The target is biogenesis of lysosome-related organelles complex 1 subunit CNL1, from Herpotrichiellaceae.

Target sequence: MSAPHSVSDTALGLTQSEIVLLRHHYQVVTQNPPSGGAMADRGRGTSRQSQPSSRAVSAASSQSVPGRIVLDHDTLNNLYIHLERVMRAIQQHIERLEEATAQSIAASRNRSNGLVSNVNSNMAKMQRIIAEIDRCEAEFERMKRIRDRVKQLRTQVDEMDARIDRSRATGHITAGTRARR

Starting binder sequence: SSKNMIEVLKEGILFTLDLLKEAAGILKKTGDALVKALEAQGKFDEAKKVKDEVDADLAESDKYYDIYMKAVNS

Modelled complex:
């Protein structure tokens, strides 16, 4: 039982109490998944899937995740890592769509001397694809703005942990040393 | 006190789950568009690979959503 409540509640009430709860749940760390699954492996150009699929399944099958999911900082961080992986996959799709569109335009230009009606039909298809890319890019930019809010939340959690650590370093655990336990 | 911090964590997780649901929708849309673009280029093997990868990613995202939503609501 730490005493960061007194620090957290003097200015705003719930913020400091929330830091105490985050610190408490953060110490359930032995059930963390192995750290070998960097989300960057879902990055550009290659979707190896070797890192996230086996590690995420392994954590769930070992009962460290489904049977022992606690609401703590690691739970939020693991979910954010998965979200970031999905967002990287979306980025890869958009980049590949842009490349495919450029290739289709080049192929149409190379054939333009022979078949005008085929070029016009292909241009109409490409215009629809370009419009769909633009819609997807707009949705993805909205998602990036929302992700920035998640990053802000993670920063707030990290600040709460730092405040708890400073409070513990200053001896706010006096209730535990008074032998009232 | 400890209930208040769990409530803040629940809000953060629920917010992130909403993002995941929206991201999964965008993943499907961009994946479906990419499949159509590859098929228009005659690259049917690549289109099938993309479709299979999207289906797997959507299924995994559904599992994360279900597991974490149950944990928040329990």

Every structure and change in binding described here is a computed prediction, not a measurement.

## Round 1: A23F/I26A

In the binder's first helix, Ala23 grazes the target's Leu83, Val86, Ile90 and Met143, while Ile26 rests against Ile90, Glu139 and Met143. Relative to the starting design, our first reference, A23F/I26A greatly weakens the predicted association. No reliable binding arrangement emerges. Phenylalanine may overcrowd a tight site, alanine may leave a hydrophobic gap, or both. The pair is dropped.

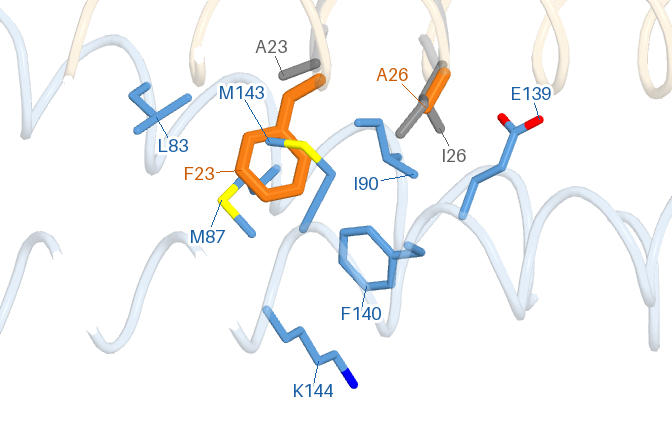
A23F/I26A overlaid on the earlier pose near target Ile90 and Met143, with old side chains gray, new ones orange and target residues blue. Here and below, any dashes link polar atoms that lie close in one sampled model; the text goes by what most predictions agree on, which may be fewer bonds.

## Round 2: A24S/V72A

Binder Ala24, in the first helix, brushes target Val86, and Val72, in the second, brushes target Leu71. Computed scoring places A24S/V72A above the reference, and both mutations are kept.

Ser24 remains a marginal contact and Ala72 has no stable partner, so neither explains the gain directly. The binder settles differently, which may be what helps: its Ile13 reaches target Leu71 and its Ser61 gains a backbone hydrogen bond with His82, although its Tyr68 leaves Leu79.

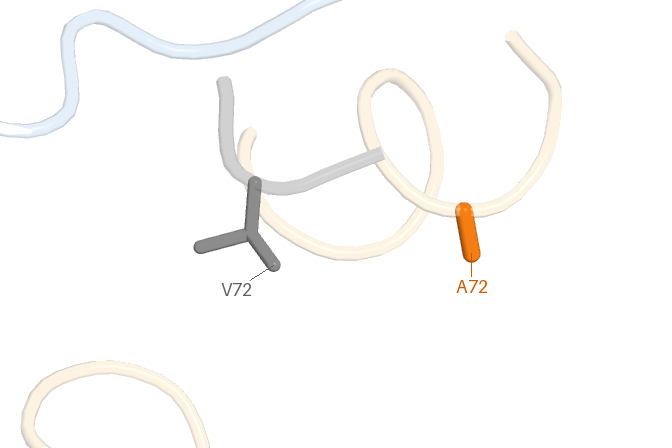
The V72A site, with the old binder overlaid on the new pose and no target residue near enough to draw.

## Round 3: L20K/L27D

Two leucines on the binder's first helix change: Leu20 lies against target His82 and Leu83, and Leu27 against Val86, Ala89, Ile90 and His93. If L20K/L27D goes ahead, the reference is expected to remain by far the better binder, so it stays.

The model cannot place the variant with confidence. Burying charges against this largely nonpolar surface probably costs too much lost hydration.

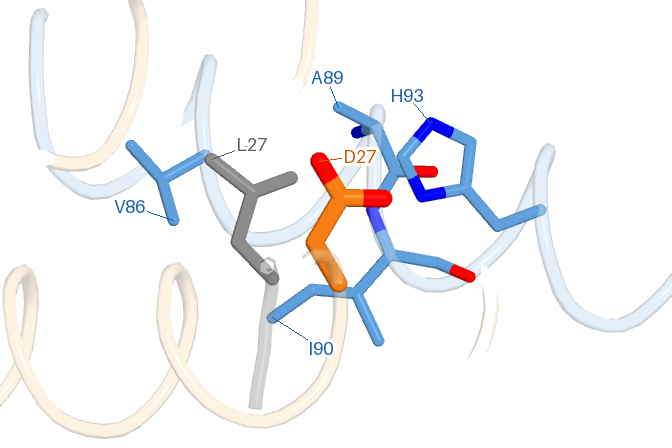
L27D overlaid on the earlier pose, beside target Val86, Ala89, Ile90 and His93.

## Round 4: E11K/D18N

In the first helix, binder Glu11 only skims target Leu14, and Asp18 has no lasting partner. According to the structural model, E11K/D18N leaves binding essentially unaffected, and it is not adopted.

In a shifted arrangement, Lys11 skims target Leu153 and Asn18 skims Leu22. Both positions seem too peripheral for their charge to matter much.

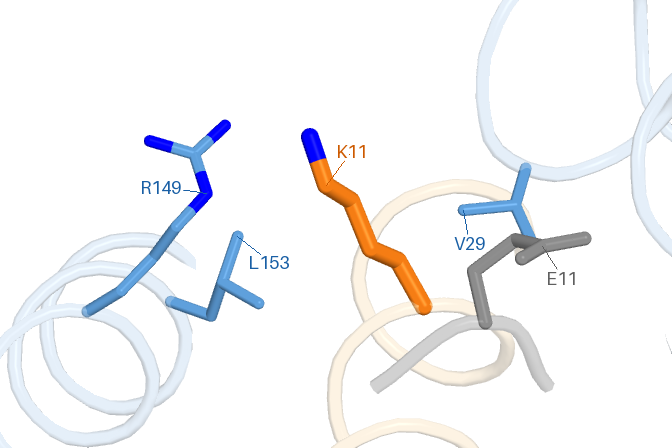
E11K with target Val29, Arg149 and Leu153, the old binder overlaid on the new pose.

## Round 5: E22R/L34I

Binder Glu22 forms a salt bridge with target Arg142 and contacts Met143. Further along the same helix, Leu34 nestles against target His93, Arg96 and Leu97. Bottom line on E22R/L34I: much poorer predicted binding, and the reference stands.

No credible complex is found. Arginine would face a like charge at target Arg142, while isoleucine, which branches close to the backbone, may fit the leucine's site badly. Either could be responsible.

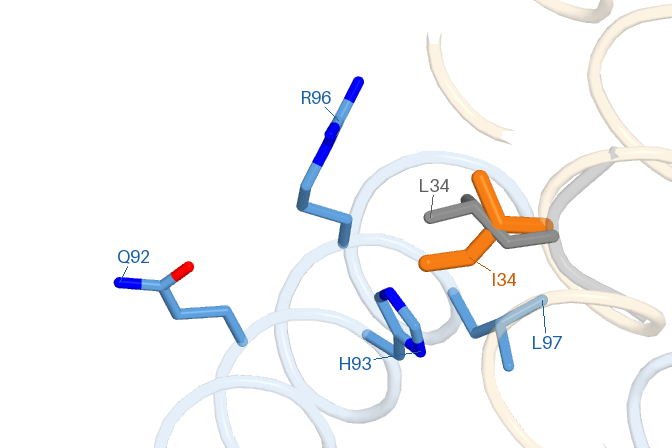
L34I overlaid on the earlier pose, near target His93, Arg96 and Leu97.

## Round 6: F15Y/L19E

On the first helix, binder Phe15 contacts target Val150, and Leu19 contacts Leu83, Met143, Ile146 and Arg147. Relative to the reference, F15Y/L19E makes little difference to the predicted association and is set aside.

The binder repositions, with Tyr15 only grazing target Arg149 and Val150, and Glu19 retaining just Ile146. The contacts do not explain why these losses cost so little.

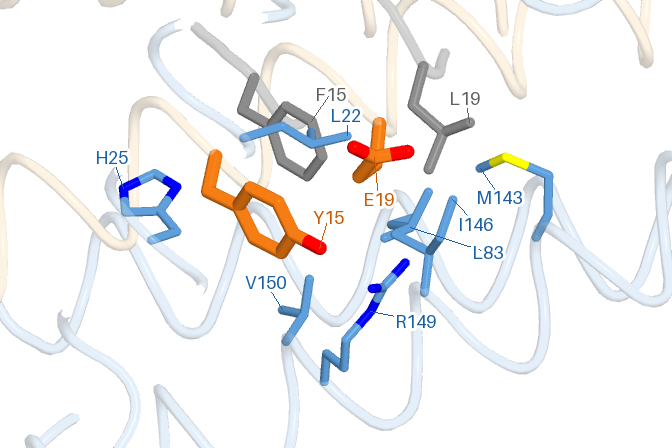
F15Y/L19E among target residues including Met143, Ile146, Arg149 and Val150.

## Round 7: N4L/L9D

Binder Asn4 sits in a loop with no consistent target contact, while Leu9, in the short strand that follows, touches target Asp72, Leu76 and Val157. Modelled scoring puts N4L/L9D ahead of the reference, which it replaces.

Leu4 now lies against target His73, and their backbones hydrogen-bond. Asp9 retains only light contact, with target Gly67 and Arg68. Binder Lys3 picks up Asp72, and Met5 picks up Val70 and Leu71, while Ile13 loses Leu76 and Leu17 loses Leu79. The likely benefit is a better alignment along the target's strand, though neither mutation can be credited alone.

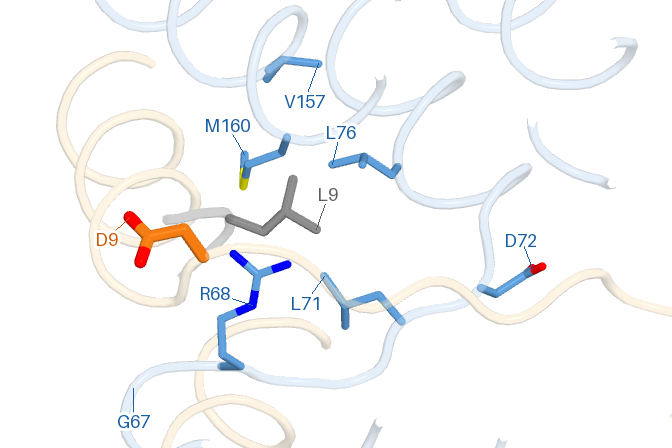
L9D with target residues including Gly67, Arg68, Asp72 and Leu76.

## Round 8: A33L/Y68F

Binder Ala33, in the first helix, contacts target Leu97 and Glu132. Tyr68, in the second, contacts target Leu71, Thr75 and Leu79 and hydrogen-bonds to the backbone of Thr75 and Leu76. If A33L/Y68F goes ahead, the reference is predicted to be outperformed, so this variant takes over.

Leu33 keeps the same partners with a larger side chain. Phe68 gives up the hydrogen bonds but fits against all four target residues. Elsewhere, binder Phe15 gains contact with Val150, and Lys29 loses its salt bridge to Glu139. Fuller hydrophobic burial plausibly outweighs the lost polar interactions.

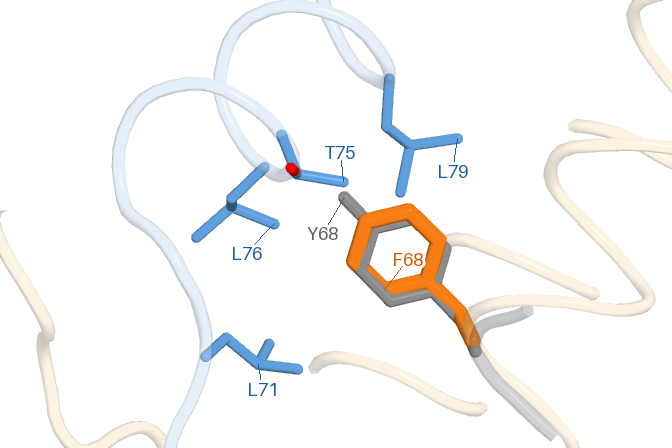
Y68F beside target Leu71, Thr75, Leu76 and Leu79, the old binder overlaid on the new pose.

## Round 9: F15Y/D18H

Binder Phe15 now rests against target Leu22, His25 and Val150, while nearby Asp18 brushes Leu22 and His25. According to the structural model, F15Y/D18H leaves binding about the same, and the reference is retained.

As the binder shifts, Tyr15 contacts and hydrogen-bonds to target Arg149, His18 finds no regular partner, and Leu19 loses target Met143. The new hydrogen bond may simply offset the lost packing.

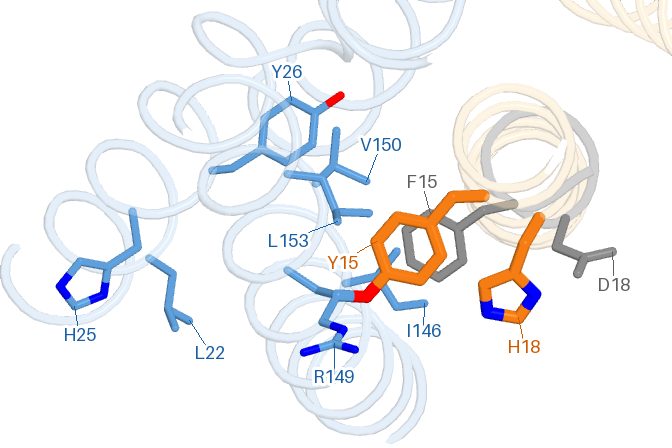
F15Y/D18H with target residues including Leu22, His25, Arg149 and Val150.

## Round 10: K29Q/A71I

Binder Lys29, in the first helix, lightly touches target Cys136, and Ala71, in the second, lightly touches Ile69 and Leu71. Bottom line on K29Q/A71I: predicted binding is virtually unchanged, and neither mutation is kept.

The binder moves, leaving Gln29 without a stable partner and Ile71 against target Leu71. Extra hydrophobic contact at this edge apparently adds little.

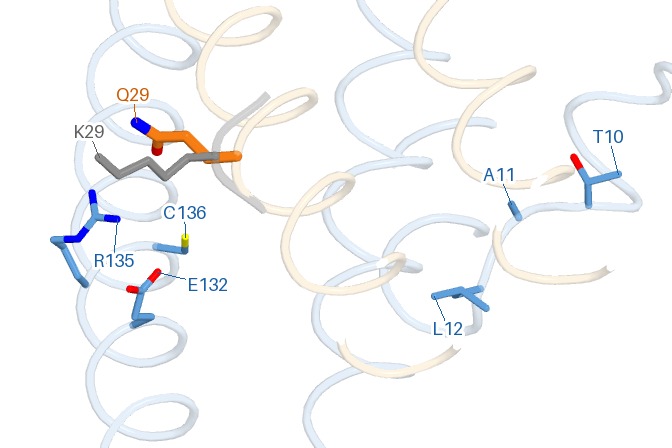
K29Q near target Glu132, Arg135 and Cys136.

## Round 11: I6L/L38D

In the binder's strand, Ile6 pairs its backbone with target Leu71 and leans on His73. Leu38, in the first helix, just reaches target Arg96. Relative to the reference, I6L/L38D sharply weakens the predicted association and is discarded.

The model offers no trustworthy placement. Leucine favors strands less than isoleucine does, and aspartate is a poor helix former that could unsettle the binder's own fold. Both explanations are tentative.

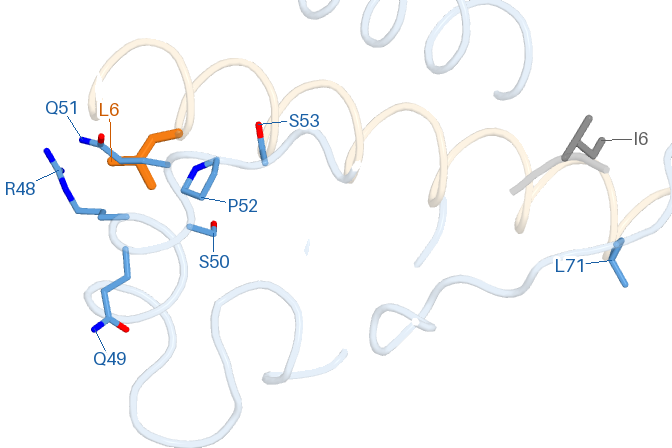
I6L overlaid on the earlier pose, near target Leu71 and the stretch from Arg48 to Ser53.

## Round 12: Q41M/S61N

Binder Gln41, in the first helix, hydrogen-bonds to target Gln103 and the backbone of Ala100. Ser61, in the second, hydrogen-bonds with target His82. Computed scoring places Q41M/S61N far below the reference, so it goes no further.

Met41 cannot reproduce glutamine's hydrogen bonds and only grazes those partners, while Asn61 still bonds to His82 but loses the backbone interaction. The binder is displaced, gaining contacts with target Arg149, Leu153 and Val157, but its Thr16 leaves Leu79 and Tyr80, and its Leu20 leaves Leu83. The original polar pair may help hold the helices in register.

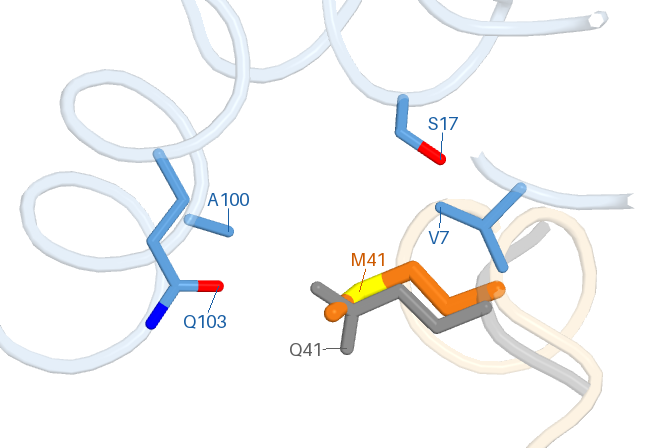
Q41M near target Ala100 and Gln103, the old binder overlaid on the new pose.

## Round 13: I6V/Y64Q

The binder's strand residue Ile6 engages target Leu71 and His73, and Tyr64, in the second helix, covers Asn78, Leu79 and His82. If I6V/Y64Q goes ahead, the reference is expected to be roughly matched, so it remains in place.

Val6 preserves both interactions, perhaps because it shares isoleucine's strand-friendly branching. Gln64 keeps target Leu79 and His82, suggesting that an aromatic ring is dispensable here.

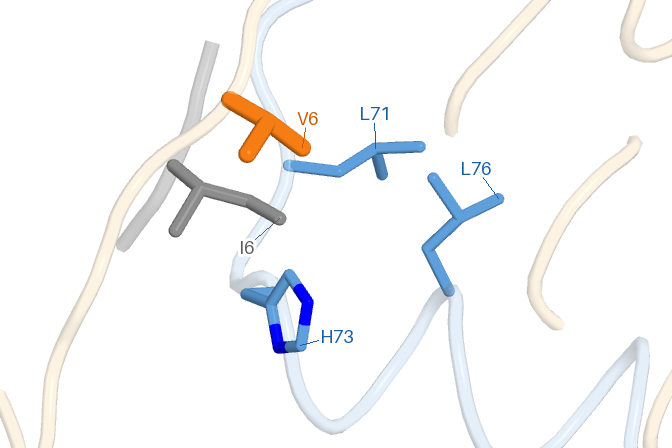
I6V beside target Leu71, His73 and Leu76.

## Round 14: L27M/K29V

In the first helix, binder Leu27 fits against target Val86, Ala89, Ile90 and His93, while Lys29 skims Cys136. According to the structural model, L27M/K29V has no clear effect on binding, and it is not carried forward.

Met27 loses His93 but holds the three nonpolar partners, and Val29 makes no lasting contact. Together with round 3, this suggests that hydrophobic character matters more than exact shape at position 27.

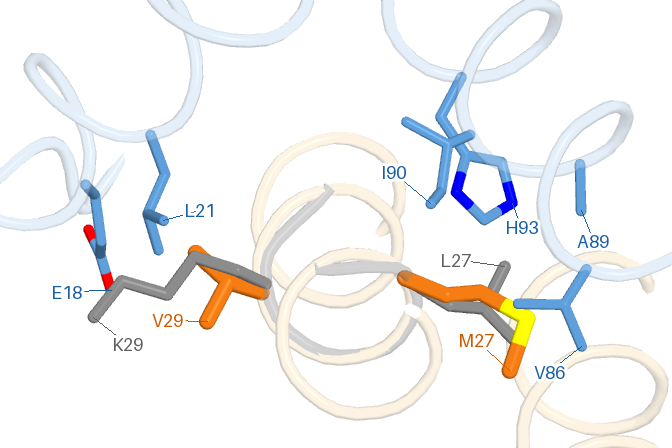
L27M/K29V with target Val86, Ala89, Ile90 and His93, the old binder overlaid on the new pose.

## Round 15: L20F/E60L

Binder Leu20, in the first helix, contacts target Leu83, and Glu60, in the second, contacts His82. Bottom line on L20F/E60L: poorer predicted binding, so the reference holds.

Phe20 spreads across target Leu79, His82 and Leu83, and Leu60 stays on His82. However, the binder shifts, separating its Phe15 from Val150 and its Leu27 from His93. The larger ring may gain local contacts at the expense of the overall fit, although E60L could also contribute.

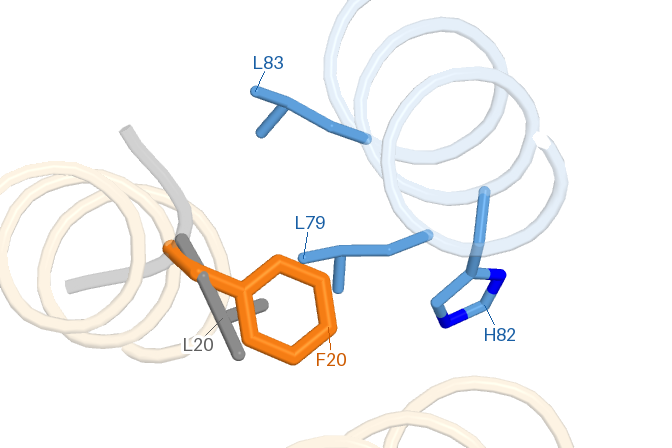
L20F against target Leu79, His82 and Leu83.

## Round 16: K10M/L38Q

At the start of the first helix, binder Lys10 shares a backbone hydrogen bond with target Gly67 and contacts Gly67 and Ile69. Leu38 brushes target Arg96. Relative to the reference, K10M/L38Q severely weakens the predicted association and is rejected.

No dependable complex results. The contacts do not explain this, since methionine could make the same backbone bond. Both variants with a polar residue at position 38 fare very poorly, hinting that Leu38 supports the binder's fold, but neither isolates that change.

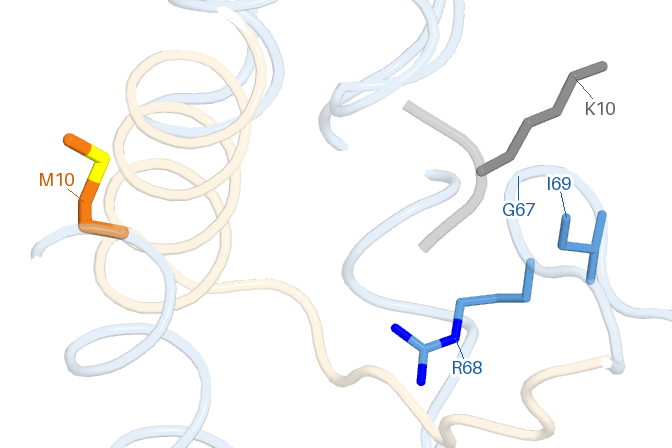
K10M overlaid on the earlier pose, beside target Gly67, Arg68 and Ile69.

## Round 17: D9G/E22A

In the binder's strand, Asp9 grazes target Gly67 and Arg68, while Glu22, in the first helix, now rests against Met143. Modelled scoring places D9G/E22A below the reference, which is retained.

In the altered arrangement, Gly9 keeps the same faint contacts and Ala22 hardly reaches Met143. Glycine may loosen the strand, and alanine offers less surface to bury.

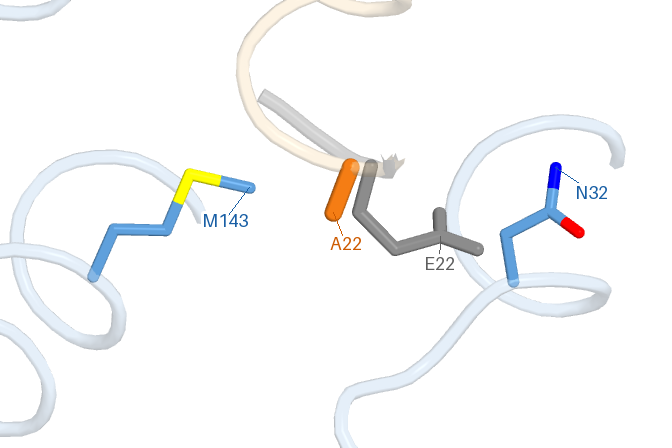
E22A near target Asn32 and Met143, the old binder overlaid on the new pose.

## What this target favors

The best design comes from round 8 and carries N4L/L9D/A24S/A33L/Y68F/V72A. It is predicted to bind far better than the starting design, with a confidently modelled interface.

Final binder sequence: SSKLMIEVDKEGILFTLDLLKEASGILKKTGDLLVKALEAQGKFDEAKKVKDEVDADLAESDKYYDIFMKAANS

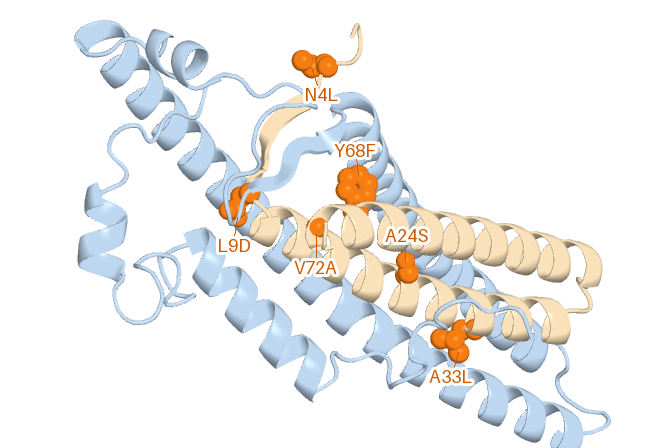
The final complex, with the target pale blue, the binder pale orange and side chains that differ from the start as orange spheres.

The predictions favor a binder that pairs with the target's strand while covering its hydrophobic helical surface. Binder Leu4, Ile6, Val8 and Lys10 make backbone hydrogen bonds with target His73, Leu71, Ile69 and Gly67, respectively. Position 6 accepts either isoleucine or valine.

Along the first helix, the models favor aliphatic side chains: leucine at 20 against target Leu83, isoleucine at 26 against Ile90, leucine or methionine at 27 against Val86, Ala89 and Ile90, and leucines at 33 and 34 around Leu97. On the second helix, Phe68 suits the patch formed by target Leu71, Leu76 and Leu79. Polar anchors complete the interface, with binder Thr30 bonding to target His93, Gln41 to Ala100 and Gln103, and Ser61 to His82. Binder positions 11, 18 and 29 appear permissive, and 15 takes either phenylalanine or tyrosine.

Because mutations came in pairs, the cautions are provisional. The predictions argue against charges at binder positions 20 and 27, bulky rings at 20 or 23, shrinking Ile26, reversing the charge of Glu22, making Leu38 polar, and giving up the hydrogen bonds of Gln41 and Ser61.